# Side-chain changes in a minibinder against the ORP6 PH domain

The starting design was an 89-residue minibinder that laid its second and third helices against the PH domain of human oxysterol-binding protein-related protein 6 (ORP6). Nothing here was measured: all structures and outcomes were computed.

Target: PDKHEGFMLKKRKWPLKGWHKRFFVLDNGMLKYSKAPLDIQKGKVHGSIDVGLSVMSIKKKARRIDLDTEEHIYHLKVKSQDWFDAWVSKLRHHRL

Starting binder: MSVEELIRLLEGILRAYQKEFREFKRALRKAGGKEERKELKAKAKKRVMKLVPIYEKIEKLADSIPELNEISMEIEDLIYETGAVIQSQ

This is the structural model for those sequences.
């Protein structure tokens, strides 16, 4: 299994605005996130996304990844080109 | 004010808003038409918009005071739940 983890920016939902940093763990087709790595170690998961059941869109110029589920579209942003490329590669792998 | 006293204050605020949110949902189920639902949603929006600046301050403080992370998440959840109900049909 190709586990991958790291921080990404996640867009806030109405009525909040802007972006906030979340720690993401991708494992076995599931992308889970929290405010901090320690929270995930304790089992405190703020949210969970089934990558295989989502529709993924990539915006390379903006280094953005959209994961569209039935309930919500998750807008993710990665500041580093290297980290962005790694996330896209891993997410594509876990969608197969 | 100590961090523990702040958390207790925020928990009180959270409980009050959670009660109002439950009452809002109950009233929506009983509403007889579009106009009554619109009025209920307008009131809920005004209420949640008062909570937003409180949440923003707490989230910023949580960057350096990790003990605030849990209450911050609970307030955030309520804000999003209320927003989702307001935007629903």
């Amino acid at each position: 299994p190709d586990k991958h983890e790291g921080f990404m920016l996640k867009k806030r939902k109405w009525p909040l605005k802007g972006w906030h940093k979340r720690f993401f763990v991708l494992d076995n087709g599931m992308l889970k996130y929290s405010k901090a790595p320690l929270d995930i170690q304790k089992g405190k998961v703020h949210g969970s996304i089934d990558v295989g059941l989502s529709v993924m869109s990539i915006k390379k110029k903006a280094r953005r990844i959209d994961l569209d589920t039935e309930e919500h579209i998750y807008h993710l942003k990665v500041k580093s080109q290297d980290w962005f490329d790694a996330w896209v590669s891993k997410l594509r792998h876990h969608r197969l | 004010m100590s961090v523990e006293e702040l958390i207790r204050l925020l928990e009180g605020i959270l409980r009050a808003y959670q009660k109002e949110f439950r009452e809002f949902k109950r009233a929506l189920r009983k509403a007889g038409g579009k106009e009554e639902r619109k009025e209920l949603k307008a009131k809920a929006k005004k209420r949640v918009m008062k909570l937003v600046p409180i949440y923003e301050k707490i989230e910023k403080l949580a960057d350096s005071i990790p003990e605030l992370n849990e209450i911050s998440m609970e307030i955030e959840d309520l804000i999003y739940e209320t927003g989702a109900v307001i935007q629903s049909q």

The binder gripped a greasy target loop, with Lys45, Ile86 and Gln87 against target Trp14, Ile79 against Pro15 and Leu16, and Val52, Tyr55 and Tyr80 also against Leu16. Its glutamates met basic target residues: Glu56 and Glu59 paired with Arg12, Glu76 with Arg22, and Glu70 with Lys44.

Each candidate was made from the best design so far, called the parent. All changes were in the binder.

## Candidate 1: p.Ile79Val and p.Gly83Trp

In helix 3, Ile79 rested on target Pro15 and Leu16, while Gly83 grazed Trp14 and Pro15. With both changes, the binder's predicted hold loosened greatly, and no reliable placement emerged. Tryptophan may have crowded the loop, although its effect was not isolated.

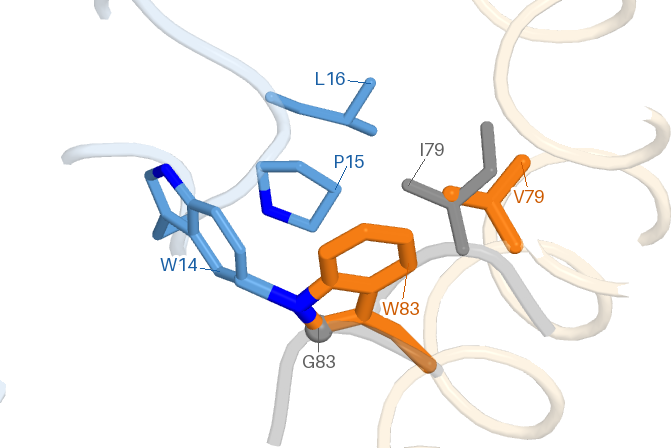
Changes p.Ile79Val and p.Gly83Trp by target Trp14, Pro15 and Leu16, with old side chains gray, new ones orange and target residues blue. These views use one predicted model apiece and draw its polar contacts as dashes; a bond that most other predictions lack is treated as absent in the text.

## Candidate 2: p.Gly83Val

Gly83, at the edge of target Trp14 and Pro15, was changed alone. Valine appeared to compromise predicted binding. It contacted both residues, but binder Ile86 and Gln87 lost target Trp14, and Ile79 lost Leu16. Extra bulk probably wedged the helix away from the loop.

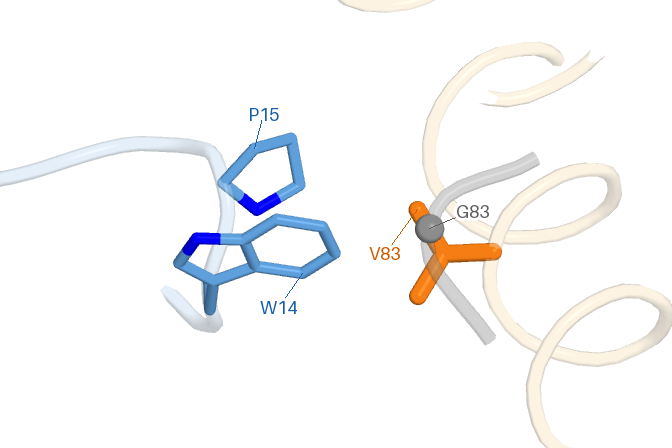
Change p.Gly83Val beside target Trp14 and Pro15.

## Candidate 3: p.Tyr55Gln and p.Ile86Met

Tyr55 in helix 2 lay against target Leu16, and Ile86 in helix 3 against Trp14. The variant was predicted to associate less readily than the parent. Met86 kept its partner, but Gln55 traded target Leu16 for a hydrogen bond to Arg12, and nearby salt bridges rearranged. Losing the ring's nonpolar cover may have been the cost.

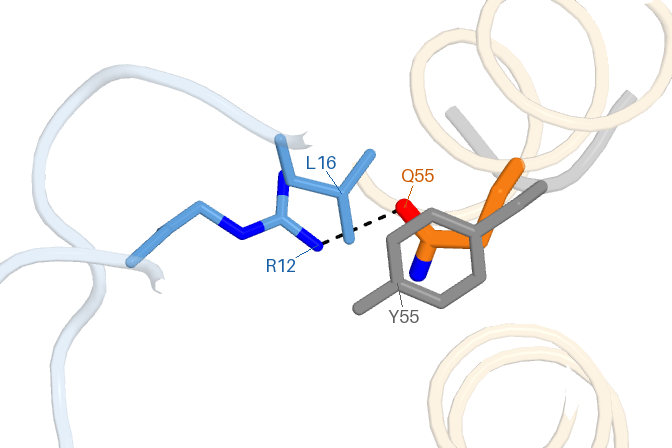
Change p.Tyr55Gln near target Arg12 and Leu16.

## Candidate 4: p.Ser72Arg and p.Glu76Asp

On helix 3, Ser72 hydrogen-bonded to target Lys35, and Glu76 paired with Arg22. The changes rendered the modelled binder far less sticky toward the target, leaving its position uncertain. Arginine may have been repelled by this basic surface, or the shorter aspartate may have failed to reach target Arg22.

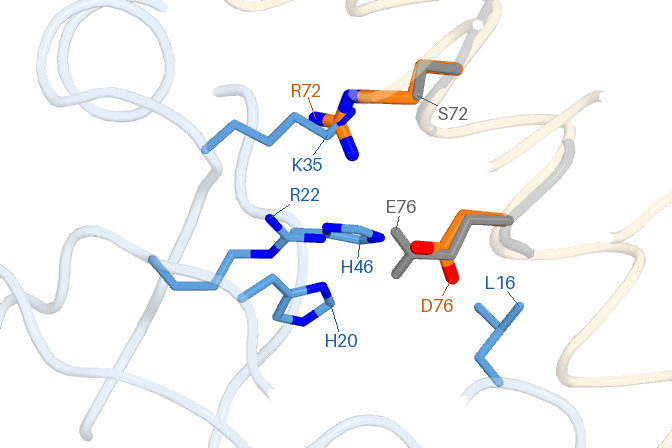
Changes p.Ser72Arg and p.Glu76Asp overlaid on the parent's pose, near target Arg22, Lys35 and His46.

## Candidate 5: p.Glu59Arg and p.Asp77Glu

Glu59 in helix 2 formed a salt bridge with target Arg12, and Asp77 in helix 3 brushed His46. Modelling suggested that the binder lost affinity. Arg59 sat against target Arg12, plausibly turning attraction into repulsion, while Glu77 found no lasting partner. Binder Met73 also let go of target His46.

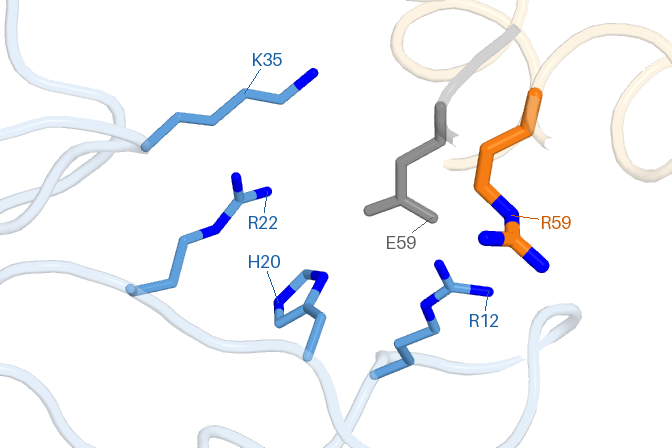
Change p.Glu59Arg among target Arg12, His20, Arg22 and Lys35.

## Candidate 6: p.Ala62Ser and p.Tyr80Asn

Ala62 in helix 2 had no regular target partner. Tyr80 in helix 3 touched target Lys13 and Leu16 and hydrogen-bonded to the Lys13 backbone. With these changes, the predicted hold tightened, and both were carried forward.

Ser62 added a hydrogen bond to target Lys35, whereas Asn80 kept only packing against Lys13. A small hydroxyl suits a neighbouring lysine, making serine a plausible contributor, but neither change was tried alone.

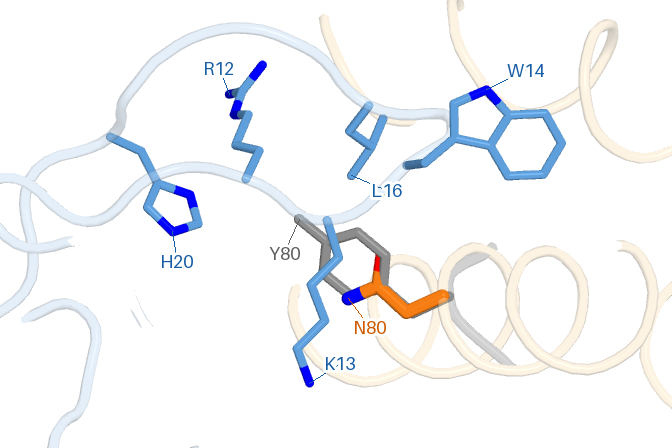
Change p.Tyr80Asn near target Lys13 and Leu16.

## Candidate 7: p.Glu59Arg and p.Asn80Asp

In the new parent, Glu59 paired with target Arg12, Arg22 and Lys35, and Asn80 touched Lys13. The changes appeared to compromise predicted binding severely. Asp80 kept the Lys13 contact, but Arg59 again faced target Arg12. Removing a counter-charge shared by several basic residues was the likely problem.

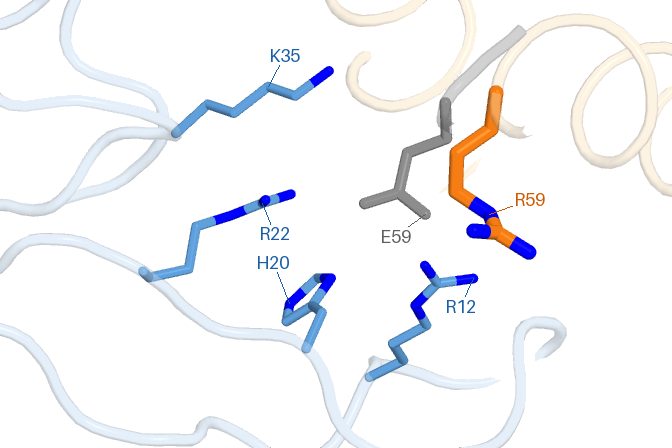
Change p.Glu59Arg facing target Arg12, Arg22 and Lys35.

## Candidate 8: p.Ile79Arg and p.Ile86Tyr

Ile79 covered target Pro15 and Leu16, and Ile86 met Trp14. This variant was expected to associate far less readily than the parent. It had no dependable bound arrangement from which to read contacts. A charge forced against the nonpolar loop could have been costly, as could the bulkier tyrosine.

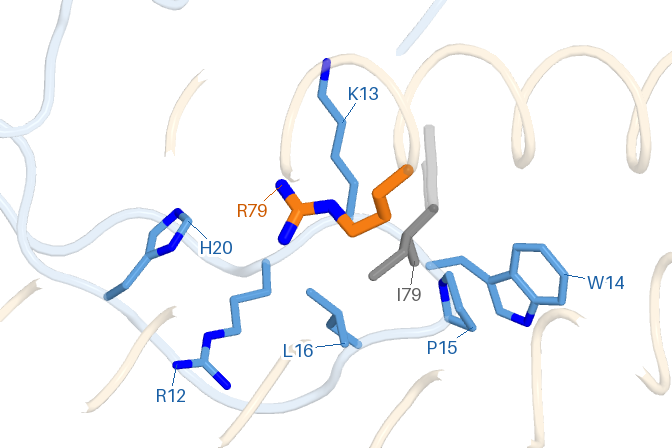
Change p.Ile79Arg by target Arg12, Pro15 and Leu16.

## Candidate 9: p.Met73Tyr

Met73 in helix 3 leaned on target His46. Tyrosine made the binder stickier in the prediction, and this candidate became the parent.

Tyr73 lay against target Ser34, Lys35 and His46, and hydrogen-bonded to Asp39 and the Lys35 backbone. As the only change, it earned the credit. A broad ring with a polar tip probably suited this patch because it could both cover the surface and make bonds that methionine had not.

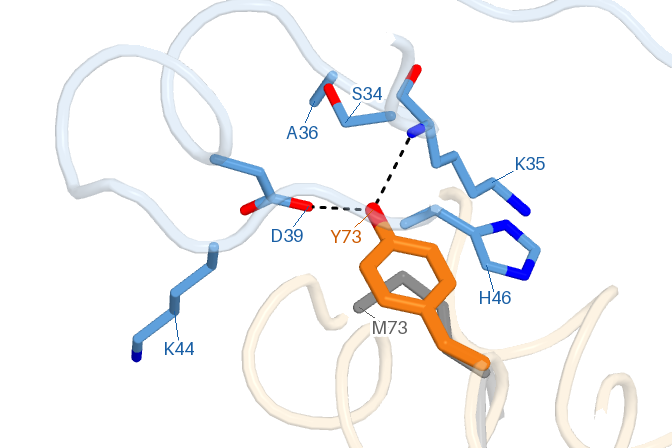
Change p.Met73Tyr among target Ser34, Lys35, Asp39 and His46.

## Candidate 10: p.Tyr73Ala and p.Asn80Tyr

Tyr73 engaged target Ser34, Lys35, Asp39 and His46, while Asn80 touched Lys13. Modelling suggested a large loss of affinity. Tyr80 regained target Leu16, but Ala73 made no lasting contact, and binder Asp63 lost its salt bridge to target Lys35. Restored loop packing apparently could not offset the emptied patch.

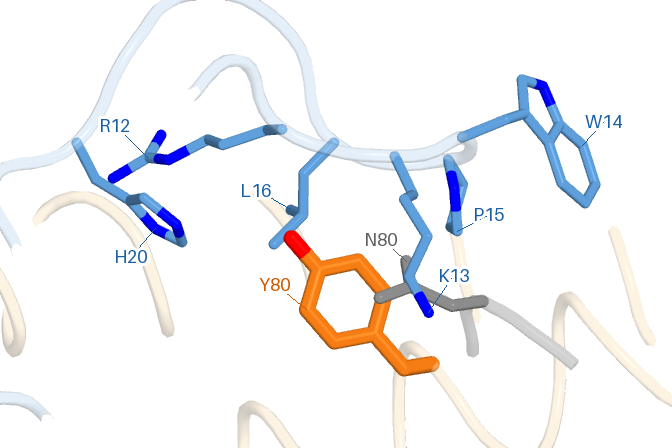
Change p.Asn80Tyr near target Lys13 and Leu16.

## Candidate 11: p.Glu76Asn and p.Ile79His

Glu76 paired with target Arg22 and touched His46, while Ile79 sat on Pro15 and Leu16. With both replaced, the predicted hold loosened sharply, and the binder could not be placed reliably. Loss of the acid, a polar ring on the greasy loop, or both may have been responsible.

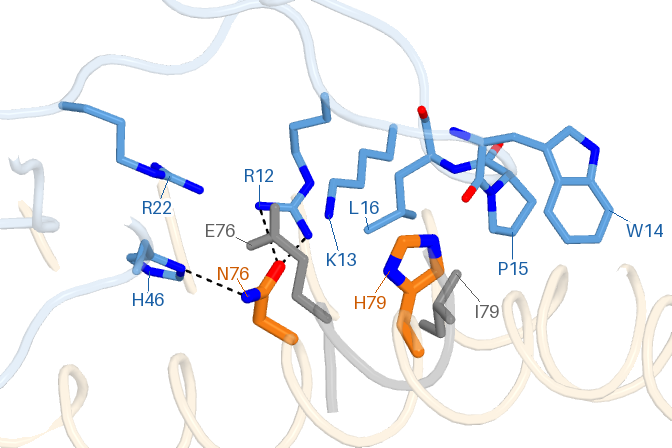
Changes p.Glu76Asn and p.Ile79His near target Pro15, Leu16, Arg22 and His46.

## Candidate 12: p.Ser64Lys and p.Ile79Val

Ser64 in helix 2 had no persistent target contact, whereas Ile79 met target Pro15 and Leu16. The pair appeared neutral for predicted binding, so the parent stayed. Lys64 found no partner, and Val79 preserved both loop contacts. This tolerance of valine pointed toward tryptophan as the trouble in candidate 1, although the parents differed.

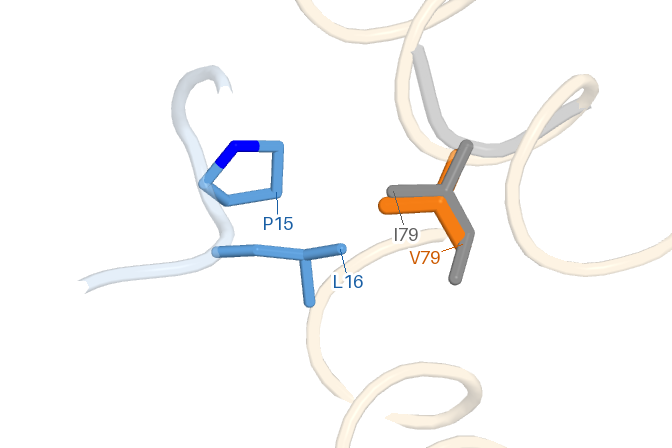
Change p.Ile79Val beside target Pro15 and Leu16.

## Candidate 13: p.Glu59Leu and p.Asp77Thr

In this parent, Glu59 held target Lys35 through a salt bridge and a backbone hydrogen bond, and Asp77 hydrogen-bonded to His46. The variant was predicted to associate much less readily. Leu59 only skimmed target Arg12 and Lys35, Thr77 disengaged, and binder Tyr73 lost part of its grip. The acids may have supported a wider polar network.

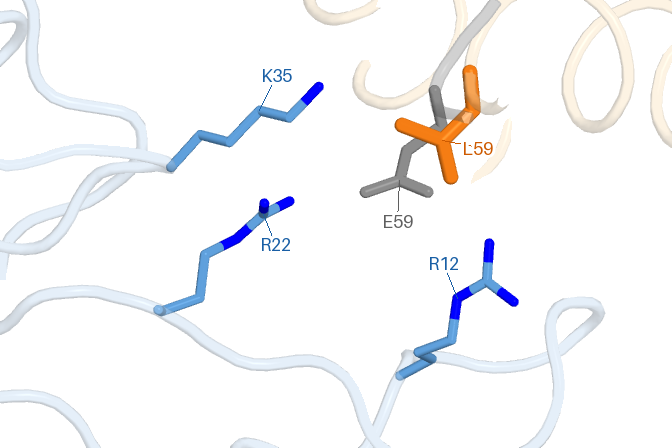
Change p.Glu59Leu near target Arg12, Arg22 and Lys35.

## Candidate 14: p.Ile58Leu and p.Glu70Leu

Ile58 in helix 2 had no regular target partner, and Glu70 in helix 3 by then only grazed target Lys44. The changes rendered the modelled binder stickier, and both were kept. Neither leucine made a sustained target contact, so the contacts did not explain the gain.

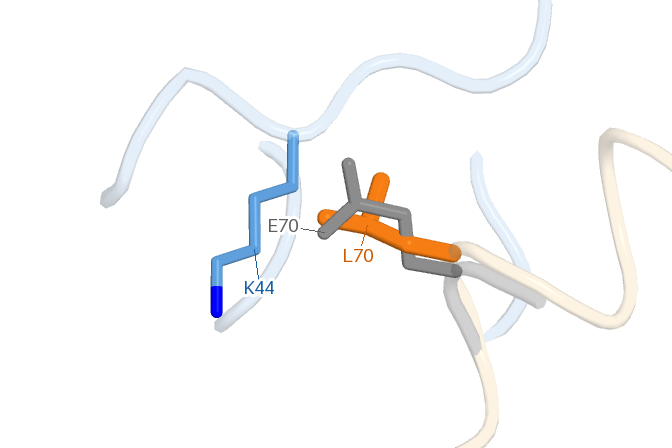
Change p.Glu70Leu near target Lys44.

## Candidate 15: p.Tyr73Ile

Tyr73 covered target Ser34, Lys35 and His46 and bonded to Asp39 and the Lys35 backbone. Modelling suggested that isoleucine cost a great deal of affinity. Ile73 still touched target Lys35 and His46, but lost Ser34 and the hydrogen bonds. Hydrophobic contact alone seemed insufficient here.

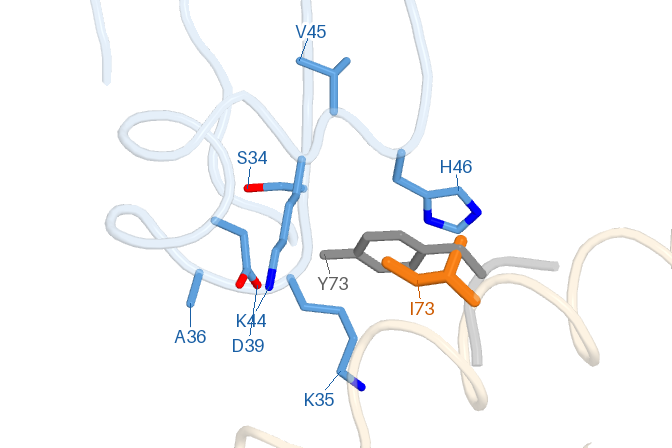
Change p.Tyr73Ile among target Ser34, Lys35, Asp39 and His46.

## Candidate 16: p.Tyr73Ser

The same tyrosine, spanning target Ser34, Lys35, Asp39 and His46, became serine. With this change, the predicted hold loosened greatly. Ser73 scarcely reached target His46. A hydroxyl was probably of little use without the ring to position it and supply packing.

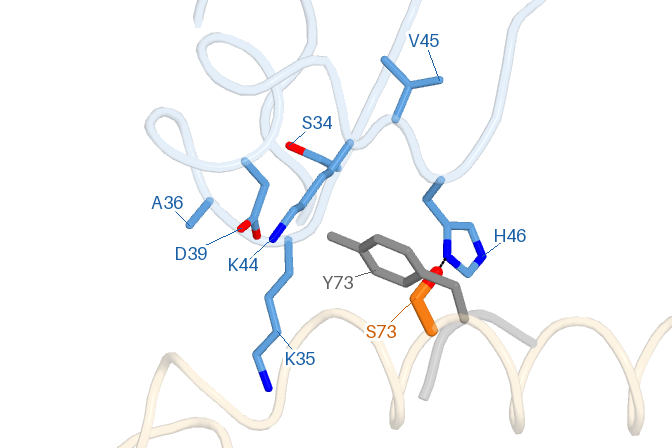
Change p.Tyr73Ser near target Ser34, Lys35, Asp39 and His46.

## Candidate 17: p.Tyr55Phe and p.Asp63Leu

On helix 2, Tyr55 touched target Leu16, and Asp63 paired with Lys35. The changes appeared to compromise predicted binding heavily. Phe55 kept its contact, but Leu63 had none, and binder Glu59 lost its backbone hydrogen bond with target Lys35. Disruption around that lysine seemed the likelier cause, though a role for the tyrosine hydroxyl was not excluded.

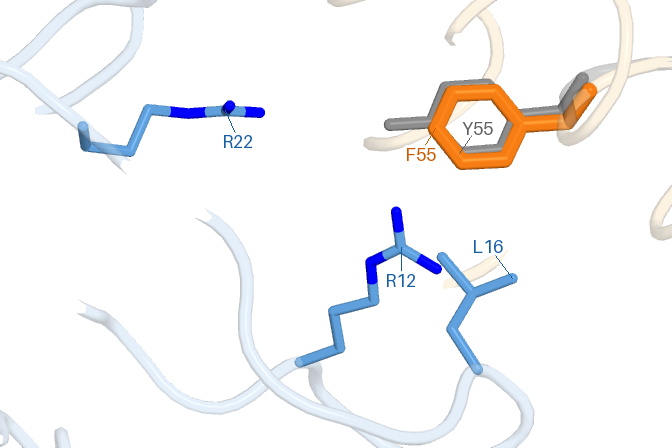
Change p.Tyr55Phe by target Arg12, Leu16 and Arg22.

## Candidate 18: p.Val48Tyr and p.Glu59Lys

Val48 in helix 2 lightly touched target Pro15, and Glu59 bridged Arg22 and Lys35. The variant was expected to associate far less readily than the parent, and no trustworthy complex emerged. Repulsion of the new lysine would fit the earlier charge reversals, though Tyr48 might also have crowded the loop.

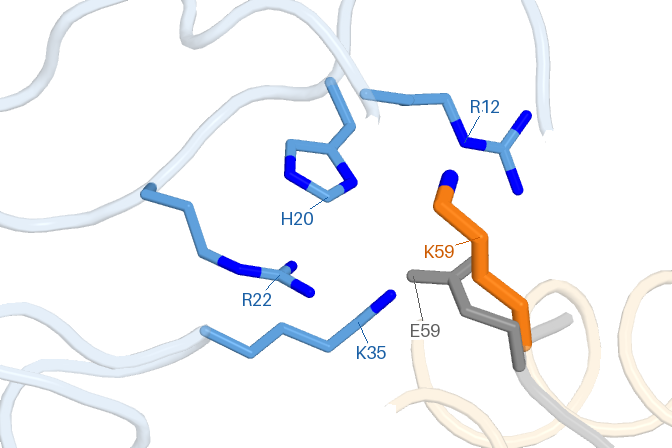
Change p.Glu59Lys among target Arg12, Arg22 and Lys35.

## The design with p.Ile58Leu, p.Ala62Ser, p.Glu70Leu, p.Met73Tyr and p.Tyr80Asn

Candidate 14 was the best overall, combining its own changes with those of candidates 6 and 9. It was predicted to bind far better than the start, with a confidently modelled interface.

Final binder: MSVEELIRLLEGILRAYQKEFREFKRALRKAGGKEERKELKAKAKKRVMKLVPIYEKLEKLSDSIPELNLISYEIEDLINETGAVIQSQ

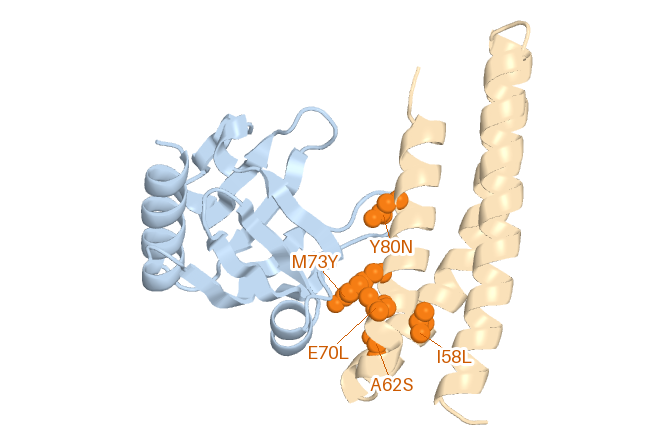
The whole final complex, with the target pale blue, the binder pale orange and side chains differing from the start as orange spheres.

## What this target wanted from a binder

The predictions favored tyrosine at binder position 73, combining ring packing with hydrogen bonds to target Asp39 and the Lys35 backbone. Methionine, isoleucine and serine all did worse in direct comparisons.

They also favored acidic and polar partners for the target's basic residues: binder Glu59, Ser62 and Asp63 around Lys35, and Glu76 at Arg22. Every candidate replacing one of those acids fared worse, though always alongside another change. Binder Glu56 paired with target Arg12 but was never varied.

On the target's Trp14–Leu16 loop, the favored designs kept a ring at binder position 55, an aliphatic residue at 79, isoleucine at 86 and glycine at 83. The predictions argued against bulk at 83, polar or charged residues at 79, and positive charge facing the target's basic cluster.